Designing a minibinder against a Pseudonocardiaceae pentapeptide repeat protein

The target is a pentapeptide repeat-containing protein from Pseudonocardiaceae, possibly a single domain of it.

Target sequence: MTEVVNTGSTFEECTFGNVKFNASRHASAAFINCTFKRCNLFDTEFEGCKLVGSVFSECTTRPMRVRGGDWSFAVLSGLDLRNCVFRDVRMRETDLTAADCEKAEFLNVDMASAQLDRIRLVGADLRGSDISALNPLNAEVKGAIIGVEQAMTIAQSLGFTVR

Starting binder sequence: MTDDEAAQQALDILNEIAAQYTPDPDDDDDISVAKPRIEVTDDNEKFSVSLEAYFSPDLGRWVITSSKVKKLS

Structure prediction before any mutation:
Amino acid sequence: MTEVVNTGSTFEECTFGNVKFNASRHASAAFINCTFKRCNLFDTEFEGCKLVGSVFSECTTRPMRVRGGDWSFAVLSGLDLRNCVFRDVRMRETDLTAADCEKAEFLNVDMASAQLDRIRLVGADLRGSDISALNPLNAEVKGAIIGVEQAMTIAQSLGFTVR
Amino acid sequence: MTDDEAAQQALDILNEIAAQYTPDPDDDDDISVAKPRIEVTDDNEKFSVSLEAYFSPDLGRWVITSSKVKKLS
Repeated sequence: MTEVVNTGSTFEECTFGNVKFNASRHASAAFINCTFKRCNLFDTEFEGCKLVGSVFSECTTRPMRVRGGDWSFAVLSGLDLRNCVFRDVRMRETDLTAADCEKAEFLNVDMASAQLDRIRLVGADLRGSDISALNPLNAEVKGAIIGVEQAMTIAQSLGFTVR
Repeated sequence: MTDDEAAQQALDILNEIAAQYTPDPDDDDDISVAKPRIEVTDDNEKFSVSLEAYFSPDLGRWVITSSKVKKLS
């Protein structure tokens, strides 16, 4: 069984239409301002990768696993991200509008200023992540796992003063 | 490493990581064009290869139309 491994490549402003990335592994690679349209990312792994400004539409993304790197400004809106894993990754200003993240893991993820409207986080694990952009009144958060510090952040976002 | 060797190595990497493309004949914007910049290494030297490439459905692989090789210091 041959494993596809991408180490250290950089793709800038590329368009990948109907490309099969399934089961590939990417380490310290970059996909800057790329477009992934109808790509198969099933069982794809990104480690220490930059996907800054890249747009994903109509892609197959579960499961997809992300560890480290920078996904700032990426557009993942409307994607089926159920059971996906994001760990130790920068996702500032990432667009996750209306994404289905049921039972996904966002562990130690910087999601400052992310677009999280209508995100589905049912049963998701959010511990250690910056969820200051999350409005729980405009998201599905039933069963989501958060820590105490995040609970205080949620209370503040709802207008409480925490002392 | 010659420029041609670096470009071929970069093309081999591109075909390995984006190995298959299945065109959808009903999708007018289903053309894939890539301008990858791929780092390749020869011994203790690094090179940056900028490719212009498209995916050929007939050949089942990416085909370069131009390349530029730059040694990184």

All structures and effects described here come from a structure prediction model rather than experiment, and real binding may differ.

1. D24Y/A34I/I38S is predicted to be harmful relative to the starting design. Two binder loop positions gain larger, more hydrophobic side chains, while Ile38 in the first strand becomes small and polar. Neither design docks convincingly, so there are no contacts to explain the drop.

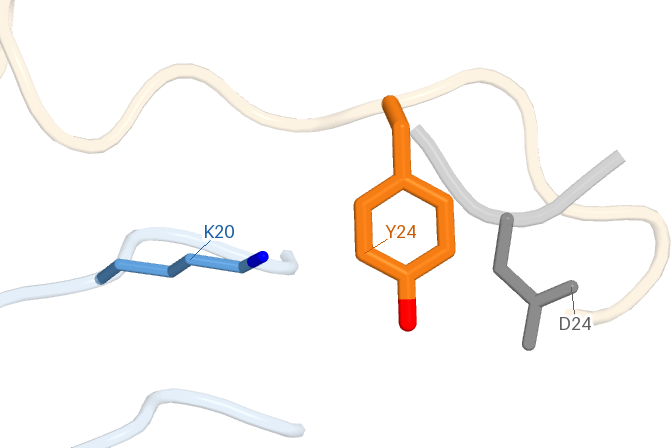
D24Y near target Lys20, with the old binder overlaid on the new pose; in close-ups the old side chain is gray, the new one orange and target residues blue. These views use one predicted model apiece and draw its polar contacts as dashes; the discussion ignores those that don't recur across predictions.

2. E16A/I17V/S32Q is also predicted to be harmful. It trims two neighbours in the binder's first helix and lengthens a polar loop residue. The binder's placement remains uncertain, and the cause is unclear.

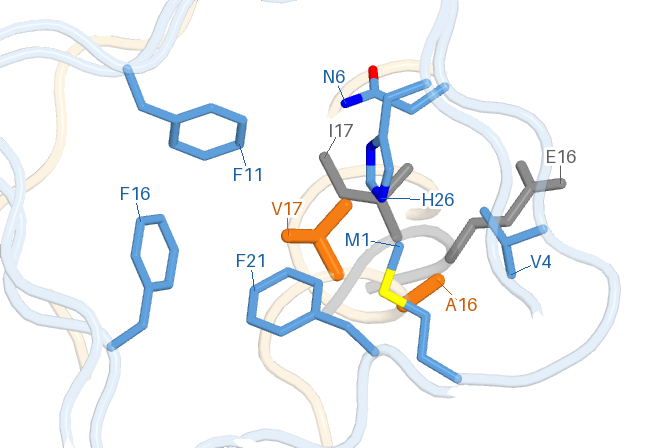
I17V and E16A, with target residues including Val4, Asn6, Phe11 and Phe21.

3. For L14I/Q20N/S32N, the prediction is again harmful. These are mild mutations: a differently branched side chain in the helix, a shorter amide just after it, and an amide for a loop hydroxyl. No dependable interface emerges.

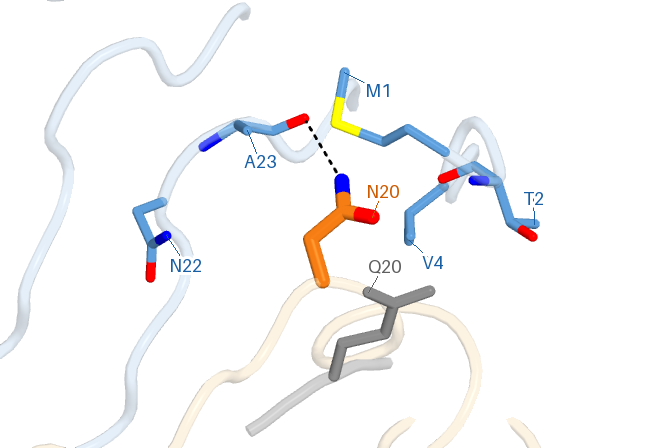
Q20N with target Met1, Thr2, Val4 and Asn22, the old binder overlaid on the new pose.

4. E16A/I17V/D27Y is predicted to be harmless, scarcely differing from the start. Contacts can be made out here: binder Val17 nestles against target Asn6, Phe11, Phe21 and Phe31, Ala16 grazes target Val4, and the loop's Tyr27 lies against target Arg38. The phenylalanines are natural company for an aliphatic side chain, but this brings no net gain, and the starting design remains the current lead.

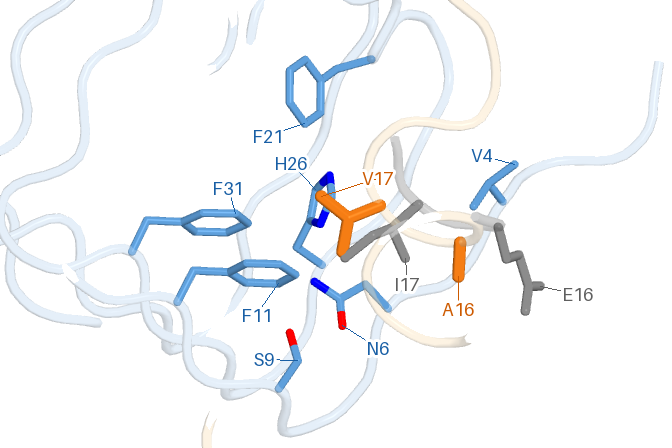
I17V and E16A, with target Val4, Asn6, Phe11, Phe21 and Phe31.

5. The combination L14E/I17L/R37Y is predicted to be harmful. It puts an acid in place of a helix leucine, reshapes position 17 and exchanges the strand's arginine for an aromatic ring. With no reliable docking, none of these can be singled out.

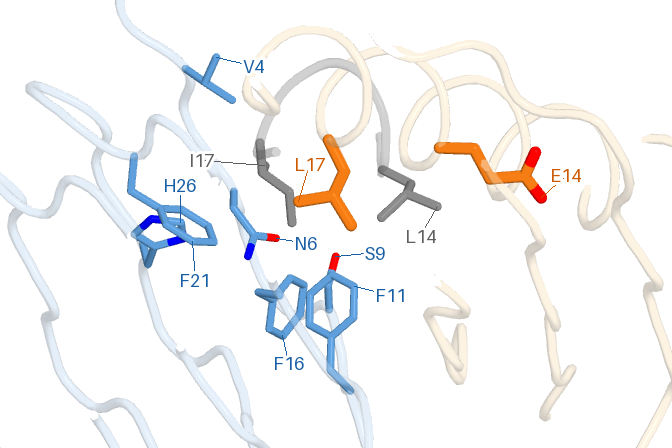
I17L and L14E, with target residues including Asn6, Phe11, Phe16 and Phe21.

6. I17M/T22S/R37L is predicted to be harmless, with no real gain. The binder's helix gets a more flexible hydrophobe, its loop loses a methyl group and its strand loses a positive charge. Since the binder is poorly placed both before and after, this says little about what an interface would tolerate.

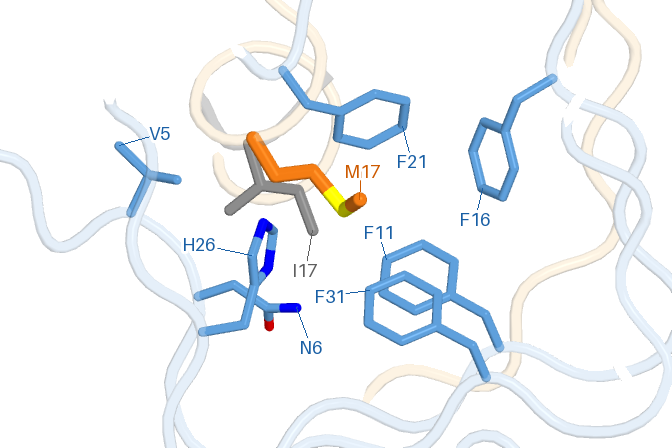
I17M with target residues including Asn6, Phe11, Phe21 and Phe31.

7. With A18P/D24E, the predicted effect is harmful. Proline lacks the backbone NH used in helical hydrogen bonding and may disturb the end of the binder's helix, whereas the loop mutation only lengthens an acid. There is no trustworthy pose to check that idea against.

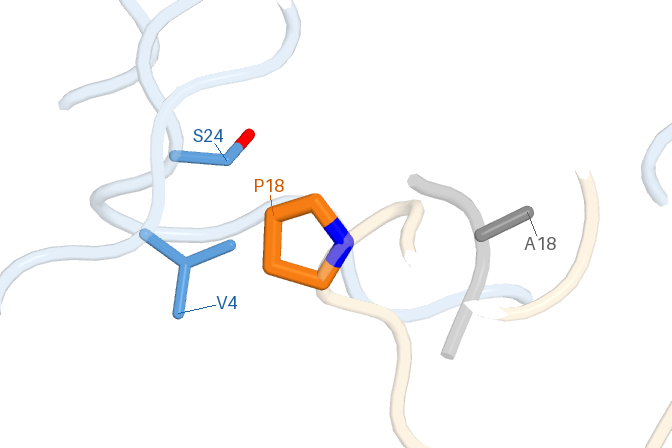
A18P with target Val4 and Ser24, the old binder overlaid on the new pose.

8. E16V/D30N/I38V is likewise predicted to be harmful. It removes negative charge from the binder's helix and loop and shortens the strand isoleucine. The binder still finds no definite site, leaving the result unexplained.

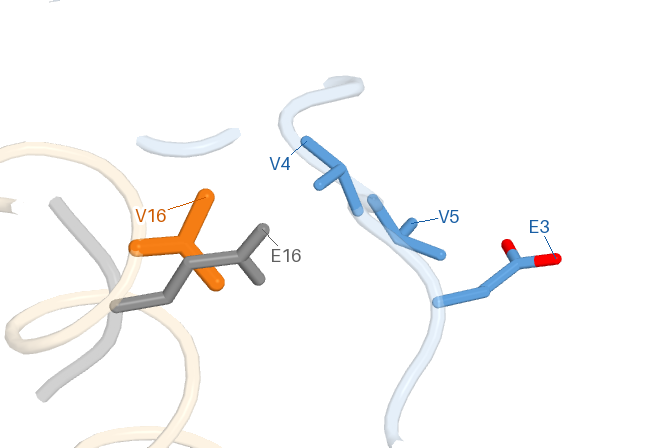
E16V beside target Glu3, Val4 and Val5.

9. Y21R/K35H/E39H is predicted to be very helpful and becomes the current lead. The binder now docks along a strand of the target. Its His39 pairs backbone to backbone with target Thr10, rests against that residue and hydrogen-bonds to target Glu12. The old Glu39 would have faced Glu12 with a like charge, so relief of repulsion is a plausible contributor, though the mutations are not tested separately. Binder Arg21 only brushes target Lys20, and His35 makes glancing contact with Glu13 and Cys14.

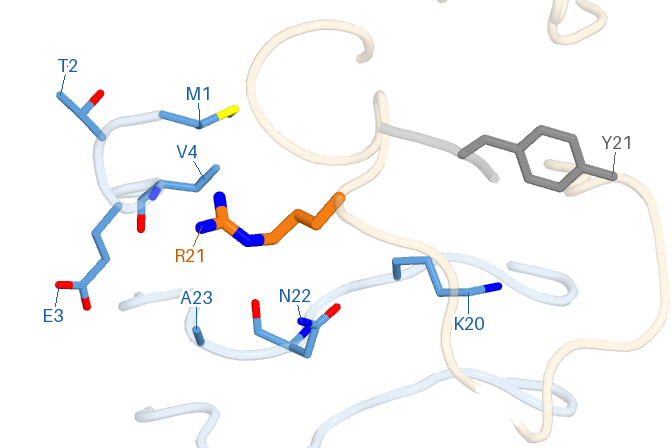
Y21R with target residues including Thr2, Val4, Lys20 and Asn22, the old binder overlaid on the new pose.

10. Against this lead, P23K/S32Y/A34G is predicted to be harmless but no better, and is not kept. In the binder's loop, position 23 loses a faint contact with target Lys20, and Tyr32 adds packing against target Thr15 and Gly17. Positions 32 and 34 keep their main-chain hydrogen bonds to Gly17 and Thr15, respectively. Such bonds need no particular side chain, which may explain the tolerance.

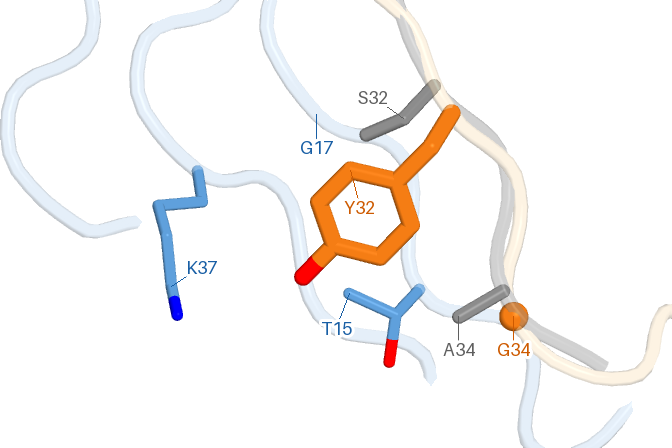
S32Y and A34G with target Thr15, Gly17 and Lys37.

11. I31W/S32Y/I38W is predicted to be severely harmful. In the current lead, binder Ile31 sits against target Val19 and Ile38 against target Phe11; with the larger rings, the binder can no longer be placed reliably. Tyr32 was tolerated in the previous step, so suspicion falls on the tryptophans, either of which may be too bulky for its site.

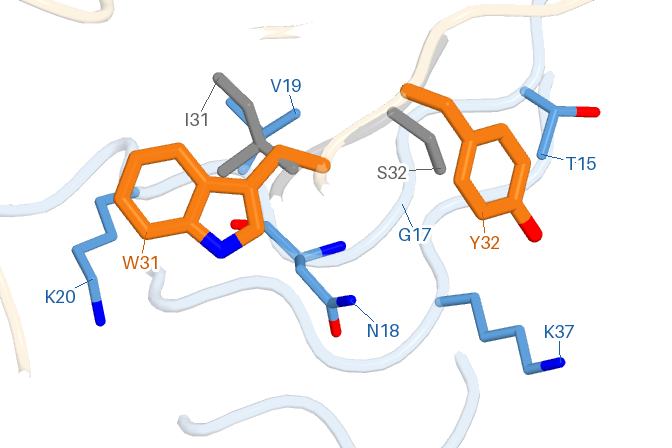
I31W and S32Y with target residues including Thr15, Gly17, Asn18 and Val19.

12. A strongly harmful effect is predicted for R21H/D30A. Binder His21 skims target Val19 and Lys20, while Ala30 loses the backbone hydrogen bond that Asp30 made with target Asn18. The whole pose shifts. Binder Pro36 reaches target Phe11, but Ile31 leaves Val19, Ser32 lets go of Gly17 and Val33 comes off Phe16. Either mutation could have unsettled the loop.

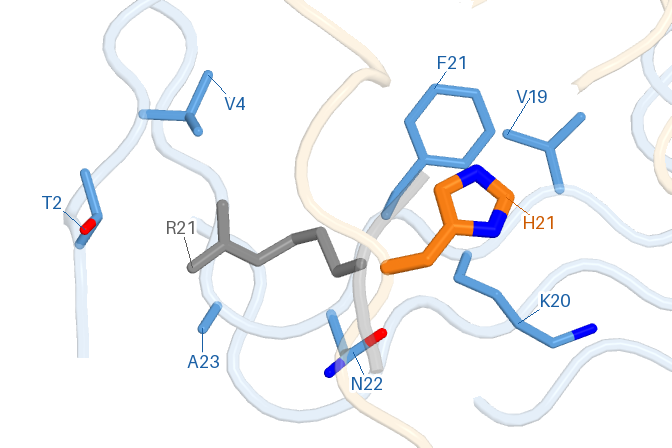
R21H with target residues including Val19, Lys20 and Phe21.

13. I17M/R21W/R37A is predicted to be very harmful as well, and the defined pose disappears. In the current lead, binder Ile17 lies against target Asn6 and Phe11. Binder Arg37 pairs its backbone with target Glu12 and forms salt bridges to Glu12 and Glu13, which alanine cannot do. That loss is a likely cost, but the reshaped helix contact and the bulky Trp21 may add to it.

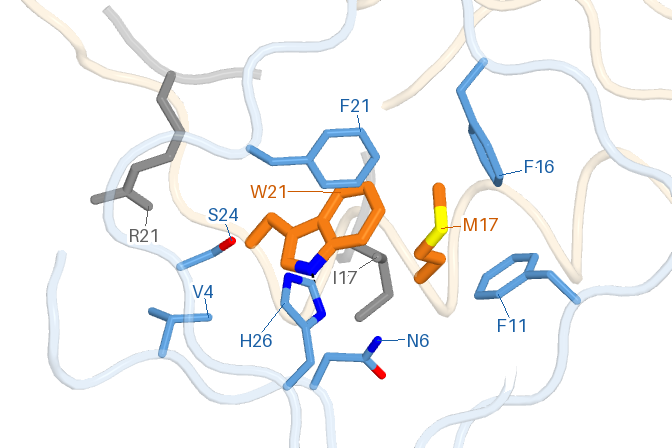
I17M and R21W with target residues including Asn6, Phe11, Phe16 and Phe21.

14. For A18V/S32Q/R37Q, the prediction is strongly harmful, and the docking again becomes uncertain. Binder Ala18 rests on target Phe16 and Val19, where a branched valine may be crowded. Gln32 could in principle keep the main-chain bond to target Gly17. Gln37 is long and polar but brings no charge to the target's glutamates, hinting that polarity alone is not enough there.

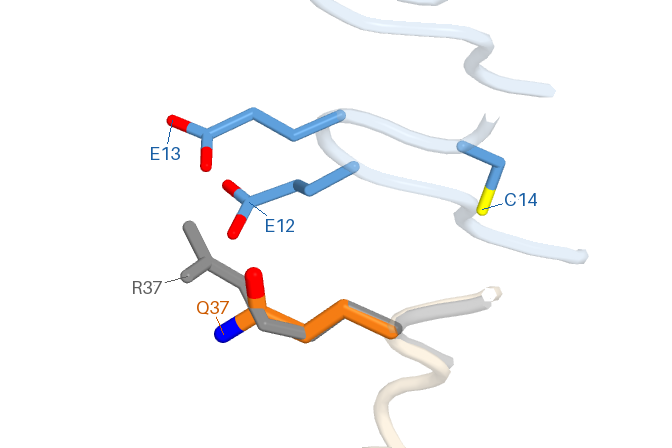
R37Q with target Glu12, Glu13 and Cys14, the variant overlaid on the earlier design's pose.

15. I17D/Q20R/R37G is predicted to be severely harmful, leaving no dependable pose. Aspartate puts a charge where binder Ile17 met target Phe11, and glycine removes the salt-bridging side chain from the strand. Arg20 replaces a glutamine that lightly touched target Asn18, Val19 and Lys20, bringing a like charge near that lysine. Each is a plausible liability, and this step cannot separate them.

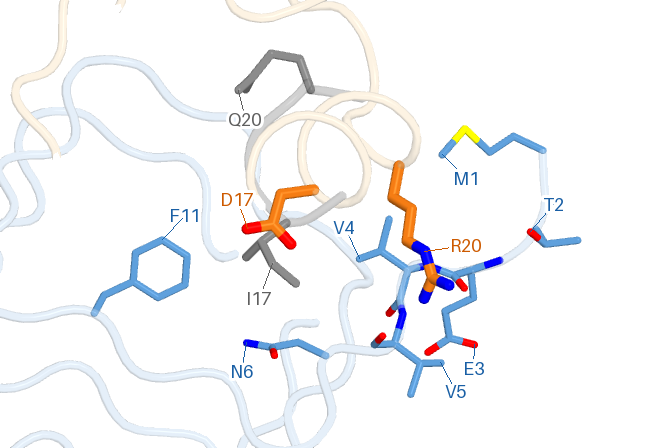
I17D and Q20R with target residues including Thr2, Val4, Asn6 and Phe11, the variant overlaid on the earlier design's pose.

16. T22Q/R37K is predicted to be helpful and is carried forward as the current lead. Binder Lys37 keeps the backbone pairing and packing with target Glu12 and the salt bridge to Glu13, though not the one to Glu12. Where Thr22 only grazed target Lys20, Gln22 lies against it and makes a main-chain hydrogen bond with Asn18. Binder Arg21 now bonds to the backbone of target Gly17 and covers Val19, while Ile31, Ser32 and Val33 give up their contacts with Val19, Gly17 and Phe16. The gain may come from this rearranged loop, with lysine preserving the useful charge.

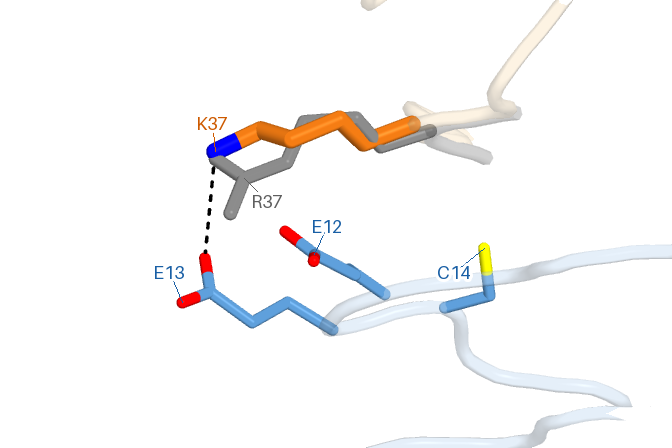
R37K with target Glu12, Glu13 and Cys14.

17. Q20K/D28P is predicted to be very harmful. In the new lead, binder Gln20 hydrogen-bonds to the backbone of target Thr2 and pairs its main chain with target Lys20. The substituted lysine loses these bonds and merely brushes target Asn18, and binder Ala18 slips off target Val19. Position 28 has no lasting target contact either way, so the visible damage points to position 20, although proline could act through loop shape.

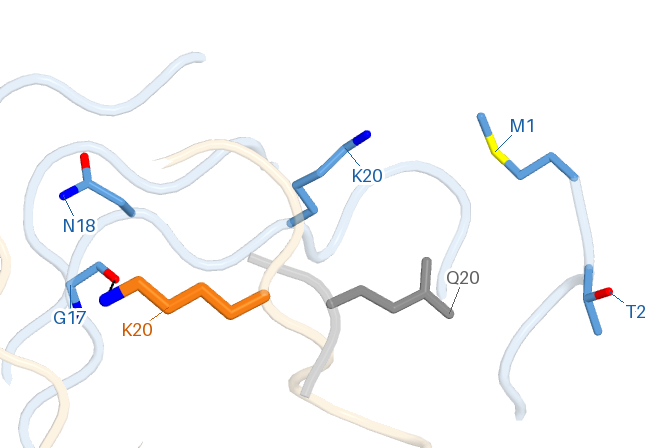
Q20K with target Met1, Thr2, Gly17, Asn18 and Lys20.

18. The predicted effect of I13A/D28P/I38V is strongly harmful. Binder Ile13 and Ile38 both bear on target Phe11, from the helix and the strand. Val38 still does, but Ala13 hardly reaches the ring, and Pro28 stays clear of the target. Binder Ile17 picks up target Phe16 and Phe31 without making up the loss. Thinner hydrophobic cover over Phe11 is the likeliest explanation.

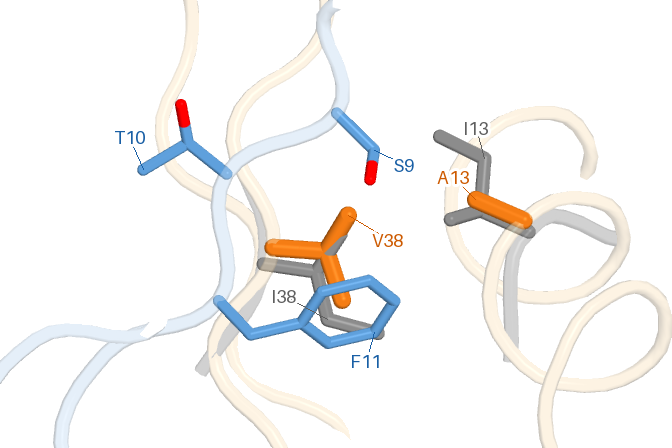
I38V and I13A with target Ser9, Thr10 and Phe11.

19. D28P/I31D/A34M is predicted to be helpful and takes over as the current lead. Binder Ile31 had only a marginal contact with target Thr15; Asp31 sits against target Gly17 and forms salt bridges with target Lys37 and Arg38, and the neighbouring Asp30 now engages Arg38 too. Met34 reaches target Phe16, whereas Ala34 had no stable contact in the previous lead. Charge pairing and hydrophobic packing may both contribute. Pro28 again stays off the target, and its presence here suggests that the other mutations were the main trouble in steps 17 and 18.

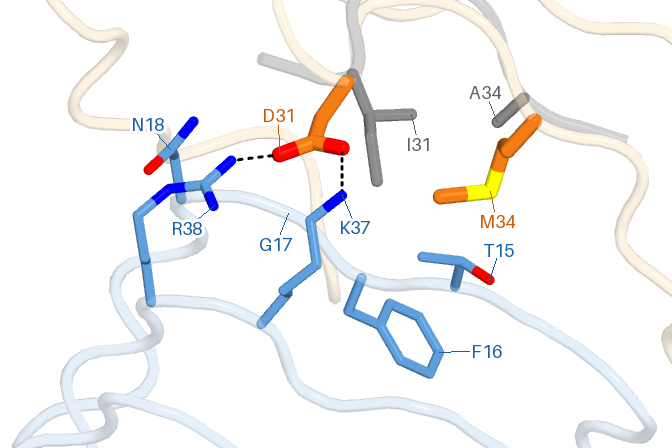
I31D and A34M with target residues including Phe16, Gly17, Lys37 and Arg38.

The best design overall carries Y21R/T22Q/D28P/I31D/A34M/K35H/R37K/E39H, from steps 9, 16 and 19. It is predicted to be a large improvement on the start, with a confidently modelled interface.

Final binder sequence: MTDDEAAQQALDILNEIAAQRQPDPDDPDDDSVMHPKIHVTDDNEKFSVSLEAYFSPDLGRWVITSSKVKKLS

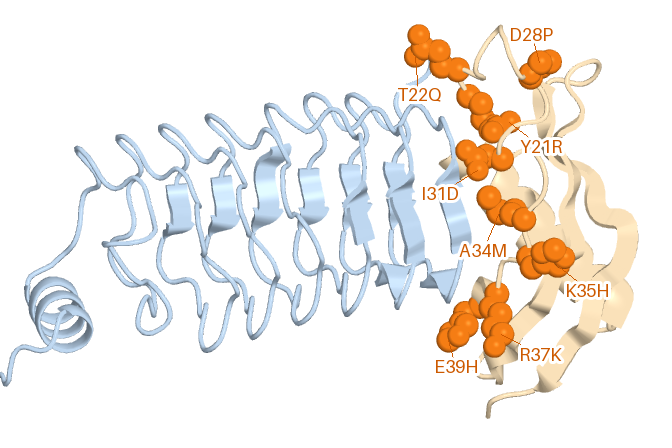
The final complex, with the target pale blue, the binder pale orange and side chains that differ from the start as orange spheres.

The predictions favor a binder that pairs a strand with target Thr10 and Glu12 and covers the neighbouring hydrophobic residues. Isoleucines at binder positions 13, 17 and 38 surround target Phe11, a small Ala18 fits against Phe16 and Val19, Met34 adds to the cover of Phe16, and Pro36 rests on Cys14. The target's acidic Glu12 and Glu13 are best met by lysine or arginine at binder position 37 and a hydrogen-bonding histidine at 39, while its basic Lys37 and Arg38 suit aspartates at binder positions 30 and 31. Binder Gln20, Arg21 and Gln22 fasten the loop to the target's backbone at Thr2, Gly17, Asn18 and Lys20.

The predictions argue against an uncharged residue at binder position 37, a positive one at 20, a truncated side chain at 13, an acid at 17, aromatic replacements for Arg21, and tryptophan at 31 or 38. Because the mutations always come in groups, these preferences are inferred rather than established position by position.